# Fitting a minibinder to ribonuclease P protein component 4

The surface this binder covers on Caldisphaera ribonuclease P protein component 4 is built from beta strands, neighbouring loops and parts of helices. It mixes hydrophobic side chains with arginines and lysines, and offers a strand edge for backbone pairing.

Target sequence: MKRNKLKKRSKEAKLEDLVIERIEILSNISRIETIHGNYDYSRKLNELIFRLSLKNKVKIPVNIKRSICKNCHVTLIPGVTSTIRVKSQGKFHYLTIKCKECGYIKRIPFHKDNKRY

Starting minibinder, 83 residues: EEQVELVAEYDENPLPGKLTIRRESDNTIVFDFPDGSQLRITYDGNYWIIDGFPIPPDADGTLTIIIEDDNGNTIEVTIRKKQ

The predicted pose of the binder on its target:
Amino acid sequence: MKRNKLKKRSKEAKLEDLVIERIEILSNISRIETIHGNYDYSRKLNELIFRLSLKNKVKIPVNIKRSICKNCHVTLIPGVTSTIRVKSQGKFHYLTIKCKECGYIKRIPFHKDNKRY
Amino acid sequence: EEQVELVAEYDENPLPGKLTIRRESDNTIVFDFPDGSQLRITYDGNYWIIDGFPIPPDADGTLTIIIEDDNGNTIEVTIRKKQ
């Protein structure tokens, strides 16, 4: 019983590692293609990443997931396909990431007084 | 380990009294706002870390941030790794 659980866990970990490695390779290619202006190819590569994640039930690494536009799926490269802004409105401050290709905006709030339990 | 020295570059006309841009240490840039709020920016070798939030790496190892005040006035700050 315990040996079979260890074998299953080891095999599942090896499969997960292989899928994550493939996702990382595709993400790197997508980033390079985006820098070169090949946005349609970038989107196709990122859509393949989503399909690999769903098919194999493997979570996309968060740093890769955050690099993909939620609306149009282009790779978000600051200064190329995205703009990073900080808006200050009194005591409310937020970081915005805007996709220049489709206009989607992600907002991340920050402020010093948010330590209330 | 991640001993990266950061430099912040911006226009000659900053927004004095509305934003202070300073280097707190070799690897930390801080934006200070009038209400005492702070935004900390570091680089961990793979990602820009902005107030604890990882931001995906850019193409040339720089990070450009546009800061906008209540009146729509903006300043563009470019943070890069010093060579």

Every structure and outcome here is computed, and none comes from a binding experiment.

At the start, I66 and E68 in binder strand 7 form backbone hydrogen bonds along target I84, V86 and S88. Binder strands 3 to 6 and several loops add side-chain contacts. Mutations always refer to the binder, and each mutant is built on and compared with the baseline, the best design so far.

## D58N

The loop mutation D58N is predicted to bind better and becomes the baseline. Aspartate only grazes target I77 and P78, whereas asparagine rests against I77 and hydrogen-bonds to the P78 backbone. An amide can donate a hydrogen bond that a carboxylate cannot, which probably explains the gain.

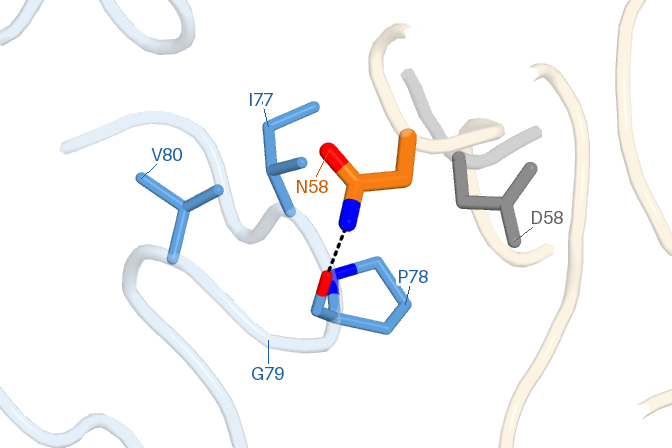
D58N near target I77 and P78, with the old side chain gray, the new one orange and target residues blue. In every panel, a dashed line is a polar contact in that particular model; the discussion ignores those that don't recur across predictions.

## P57I/I65P

P57I/I65P comes out behind in the prediction. Loop position 57 has little target contact before or after, and strand 7 position 65 still meets target I84, but binder F33 loses target V86. Proline lacks a backbone NH and generally suits strands poorly, although the loop mutation could also contribute.

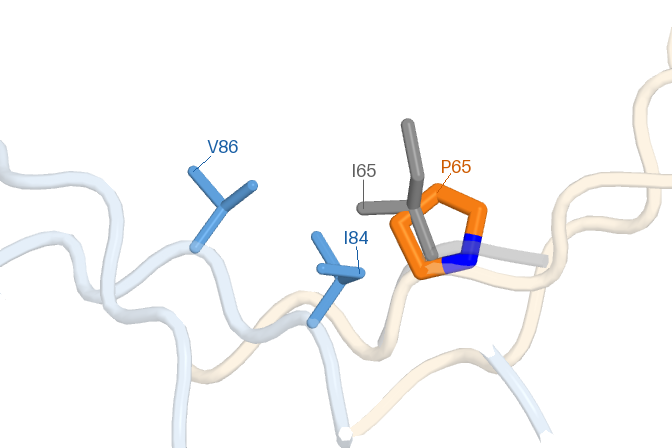
I65P with target I84 and V86.

## I50Y/P56W

I50Y/P56W is predicted to bind far worse. In strand 5, tyrosine keeps target L95 and also reaches I108 and F110. In the loop, tryptophan trades proline's contacts with target S67 and I77 for R31. Either large ring may be hard to accommodate, and the pair cannot tell us which.

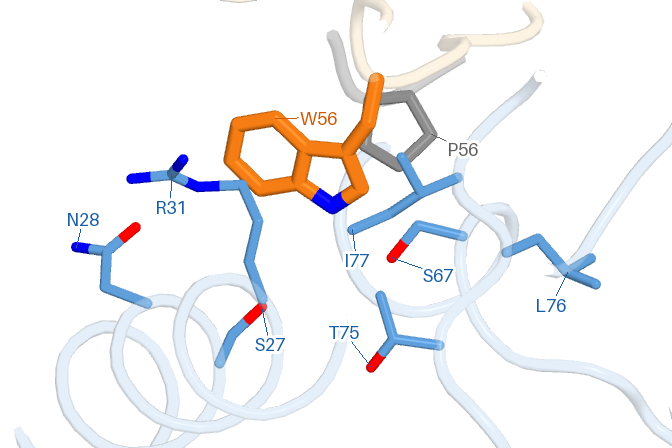
P56W with target R31, S67 and I77.

## F53Y

F53Y leaves predicted binding about the same and is not kept. Either ring at this strand 6 position lies against target R66, I97, K106 and I108. The added hydroxyl finds no new partner, suggesting that the shared aromatic ring does the work.

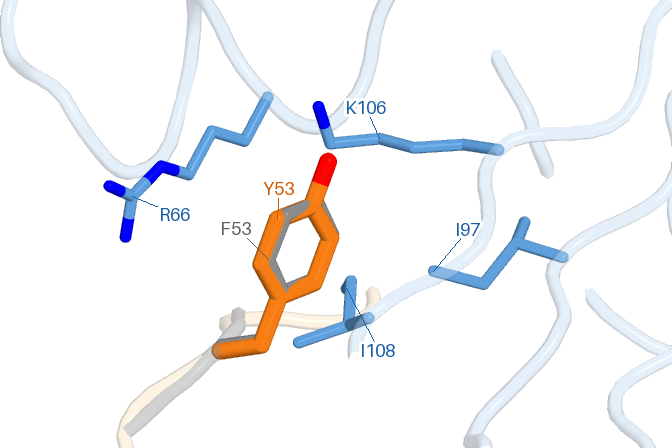
F53Y among target R66, I97, K106 and I108.

## Y47D

With Y47D, the design falls far behind in the prediction. The loop tyrosine lies against target N63, and aspartate replaces that packing with a hydrogen bond to the same residue. One polar link seems a poor exchange for a broad ring, perhaps partly because a carboxylate is costly to draw out of water.

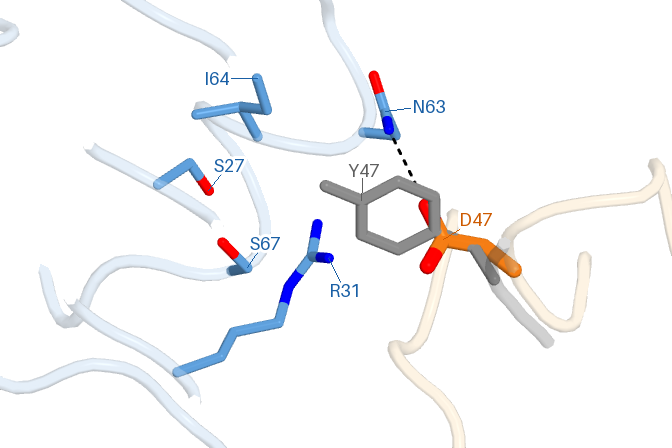
Y47D near target R31, N63 and I64.

## D70S

D70S comes out level with the baseline in the prediction and is set aside. This loop residue bonds to target S88 backbone to backbone, which either amino acid can do. Serine adds contact with target Q89, to no evident benefit.

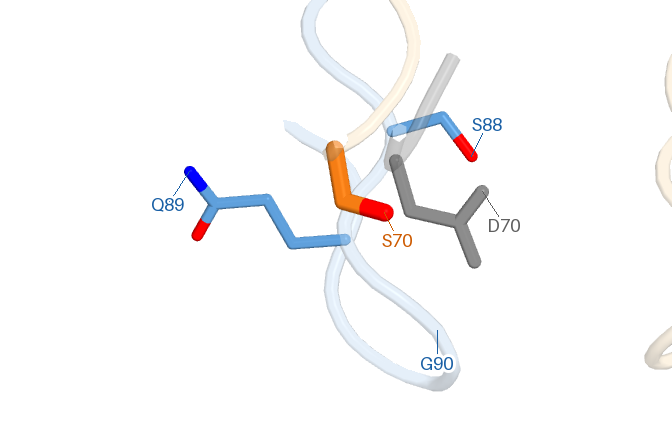
D70S beside target S88, Q89 and G90.

## S37G/P54N

Predicted binding is far worse for S37G/P54N. In strand 4, serine touches target H93 and H111 and hydrogen-bonds to the K112 backbone, while glycine hardly reaches them. In strand 6, asparagine keeps target N63 but drops proline's contact with R66, which now bonds to the backbone of binder G52. Both mutations reduce packing and allow more backbone flexibility, so either could be costly.

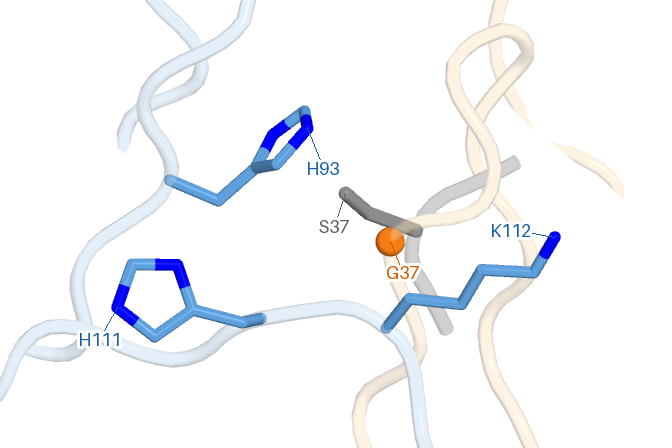
S37G with target H93, H111 and K112.

## I55K

The I55K mutant is predicted to bind much worse. Isoleucine in strand 6 sits on a hydrophobic patch of target P78, I84 and I97, of which lysine retains only P78. The binder shifts, gaining a salt bridge from its D51 to target R66 but losing contacts with target H93 and K112. The patch probably accommodates a charge poorly.

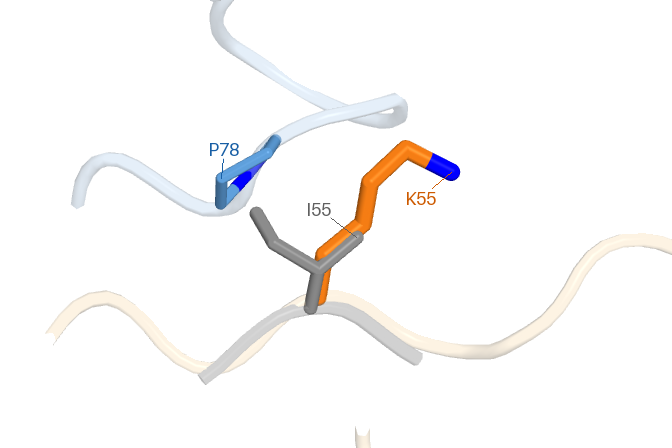
I55K near target P78, with the old binder laid onto the new pose.

## I55Y

I55Y trails the baseline in the prediction. Tyrosine keeps isoleucine's contacts with target P78, I84 and I97, but nearby binder F53 loses target I97 and K106. The larger ring may hold its place at its neighbour's expense.

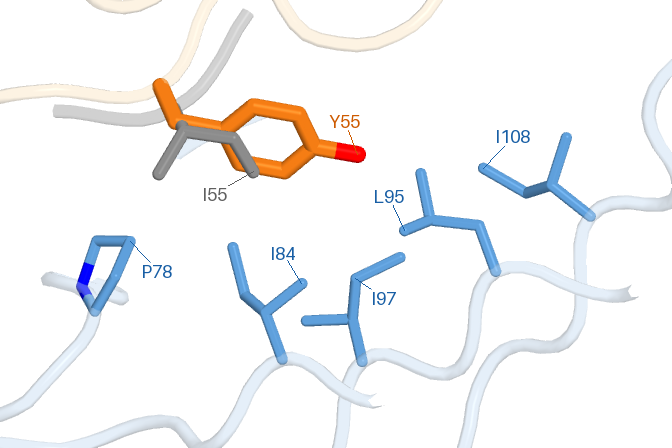
I55Y among target P78, I84 and I97.

## N58I

N58I is predicted to bind worse. Isoleucine still leans on target I77, but its side chain cannot hydrogen-bond to the P78 backbone, and binder I55 also loses target I97. Asparagine now leads both a charged and a hydrophobic alternative, consistent with a role for its amide.

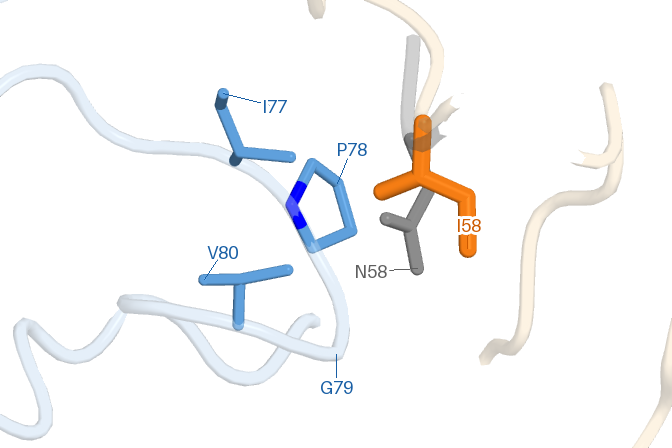
N58I beside target I77 and P78.

## L39F/I55P

L39F/I55P makes little difference to predicted binding and is not carried forward. Phenylalanine in strand 4 adds target V86 to leucine's contact with F110, while proline largely withdraws from the hydrophobic patch. The binder shifts: its F33 loses target V86 and F110, and its D35 swaps a hydrogen bond to target H93 for a salt bridge to K112. Gains may offset losses, so full packing at position 55 is not essential in every setting.

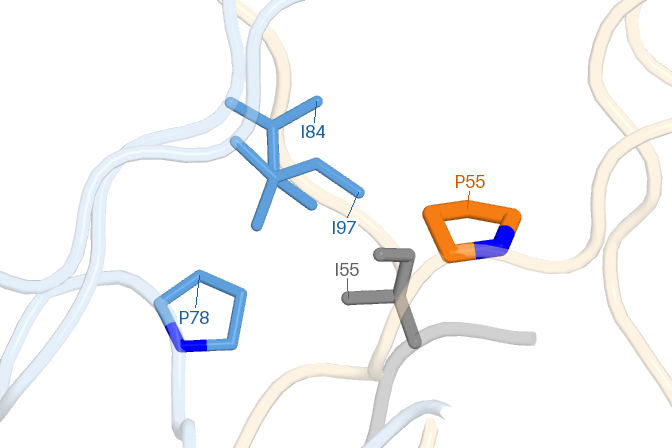
I55P with target P78, I84 and I97.

## P54S/E68N

The prediction puts P54S/E68N behind the baseline. Serine at 54 keeps target N63 but loses R66. At 68, backbone pairing with target V86 and S88 survives, while the salt bridge to R85 becomes a hydrogen bond from a neutral amide. Losing the charge pair, the proline or both could account for the decline.

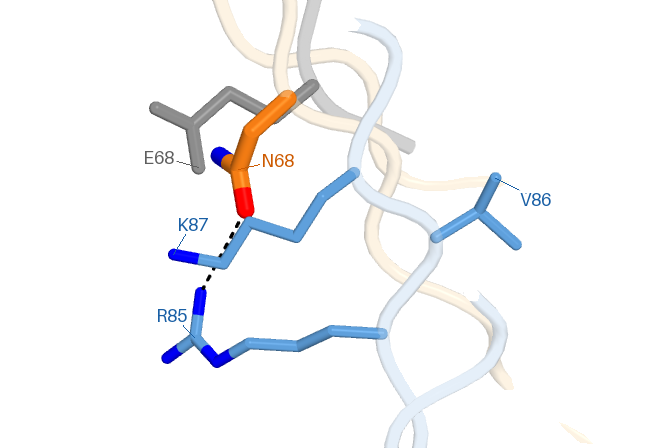
E68N alongside target R85, V86 and K87.

## N46K/A59P

N46K/A59P is predicted to bind about as well as the baseline, which stays in place. Both sites are in loops. Asparagine at 46 only brushes target R31, and lysine brings a like charge close to it. Proline at 59 touches target I35 as alanine does. Either both effects are small or they cancel.

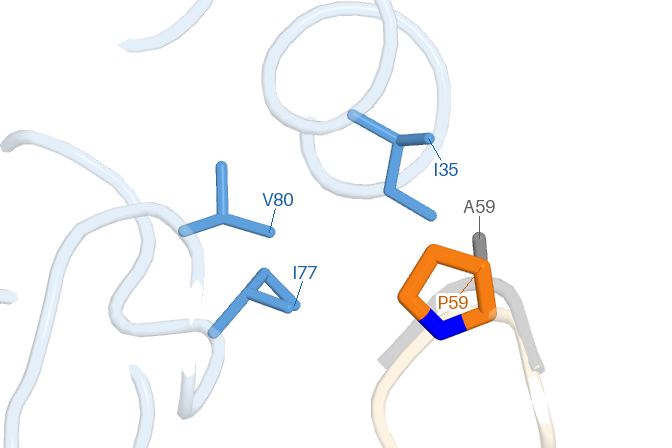
A59P near target I35, I77 and V80.

## S37A/F53Y

S37A/F53Y comes out ahead in the prediction, and both mutations join D58N in the baseline. Alanine keeps target H93 and gains F110, giving up serine's contact with H111 and its bond to the K112 backbone. Tyrosine keeps phenylalanine's partners, and binder A59 loses target I35.

Since F53Y alone changes little, the gain probably comes from S37A or from the combination. A small nonpolar side chain may suit the rings of target H93 and F110 better than a hydroxyl does.

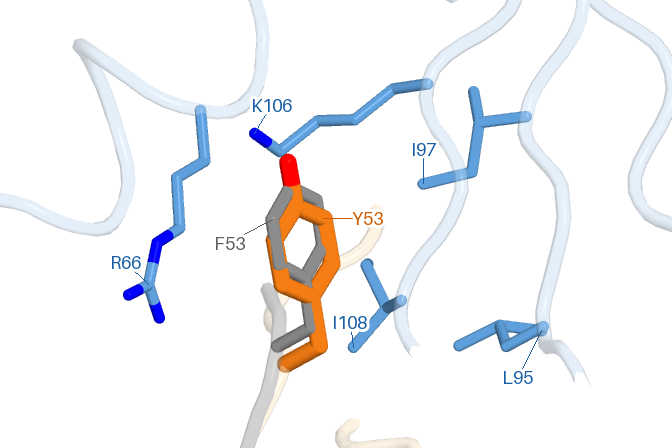
F53Y with target R66, L95, I97, K106 and I108.

## Y47D/L63P

Y47D/L63P is predicted to bind far worse than the new baseline. Here tyrosine both hydrogen-bonds to target R31 and rests on N63, whereas aspartate merely skims N63. Proline in strand 7 gives up leucine's contact with target P78, and binder I55 loses target P78 and I97. Y47D alone is very damaging on the earlier baseline, so the share due to L63P is unknown.

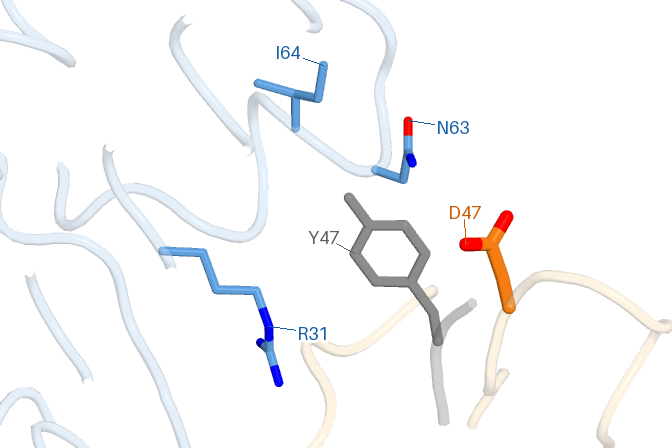
Y47D with target R31, N63 and I64.

## L39W/P56Y

L39W/P56Y lands far behind in the prediction. Tryptophan spreads beyond target F110 to V86, H93, Y94 and L95, but binder F33 and A37 both lose F110, and A37 loses H93 too. Tyrosine at 56 leaves target S67 and I77 for R31, much as tryptophan does there. Bulky rings seem to displace existing contacts, though neither mutation is tested alone.

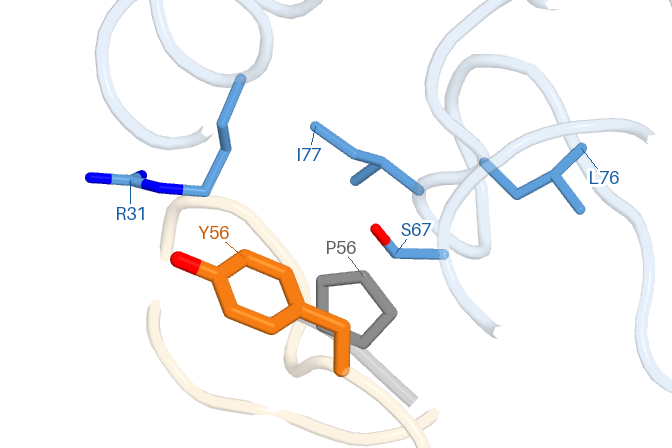
P56Y near target R31, S67 and I77.

## Q38S

Predicted binding is essentially unchanged by Q38S, and the baseline stands. Both side chains at this strand 4 position make only glancing contact with target F110. The hydrogen bond from binder N58 to the target P78 backbone, absent from the current baseline's model, reappears without a clear benefit.

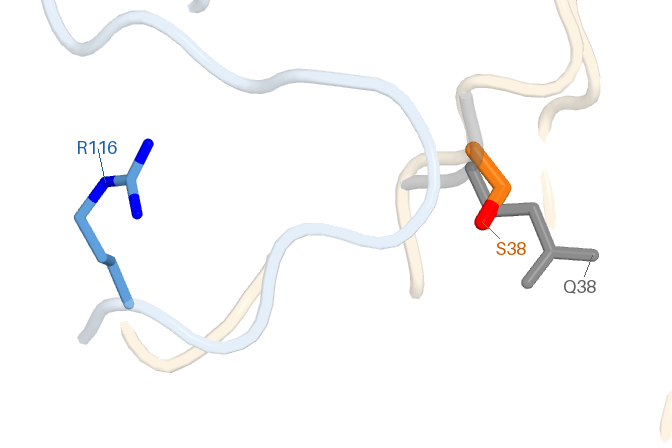
Q38S with target R116.

## A37M/Y53Q

A37M/Y53Q is predicted to bind much worse. Methionine keeps target H93 and F110 and extends to H111 and K112. Glutamine hydrogen-bonds to target R66 and still touches I108, but loses the ring's packing against R66, I97 and K106. Binder Y47 also loses its bond to target R31. Removing the ring is a plausible cause, although methionine's bulk may contribute.

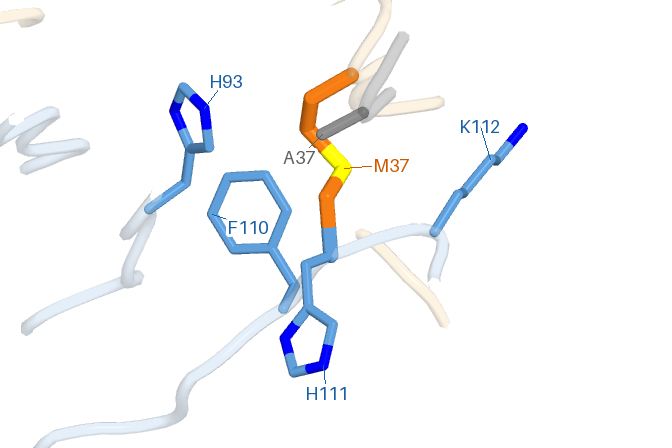
A37M among target H93, F110, H111 and K112.

## The resulting design

The best design overall is S37A/F53Y/D58N. It is predicted to bind far better than the starting design, and its interface is modelled with confidence.

Final sequence: EEQVELVAEYDENPLPGKLTIRRESDNTIVFDFPDGAQLRITYDGNYWIIDGYPIPPNADGTLTIIIEDDNGNTIEVTIRKKQ

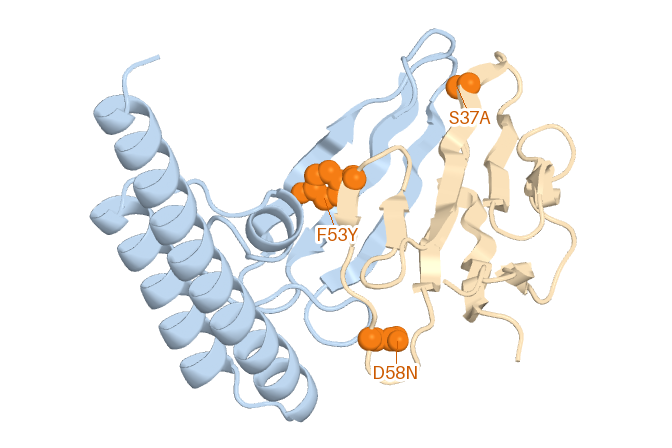
The whole final complex, with the target pale blue, the binder pale orange and the side chains of S37A/F53Y/D58N as orange spheres.

## What this target wants from a binder

The predictions favor a binder that pairs with the target's strand edge and covers the adjoining hydrophobic surface. Binder I66, E68 and D70 supply the backbone bonds to target I84, V86 and S88, and the acidic side chain at 68 meets target R85. Hydrophobic binder residues F33, L39, I50, L63, I65 and I67 pack around this pairing.

Aromatic rings are favored at binder positions 47 and 53: tyrosine against target R31 and N63, and tyrosine or phenylalanine across target R66, I97, K106 and I108. Isoleucine suits position 55, flanked by prolines at 54 and 56, though the case for those prolines rests on double mutants. Alanine is preferred at 37, at least alongside Y53. Asparagine is preferred at 58, even though its hydrogen bond does not persist in every model.

The predictions argue against aspartate at binder position 47 and lysine or tyrosine at 55. With less certainty, because the mutations come in pairs, they also disfavor proline in strand 7, glycine at 37 and large rings at 56. A side chain that reaches more of the target is not necessarily favored, so check what its neighbours lose when it arrives.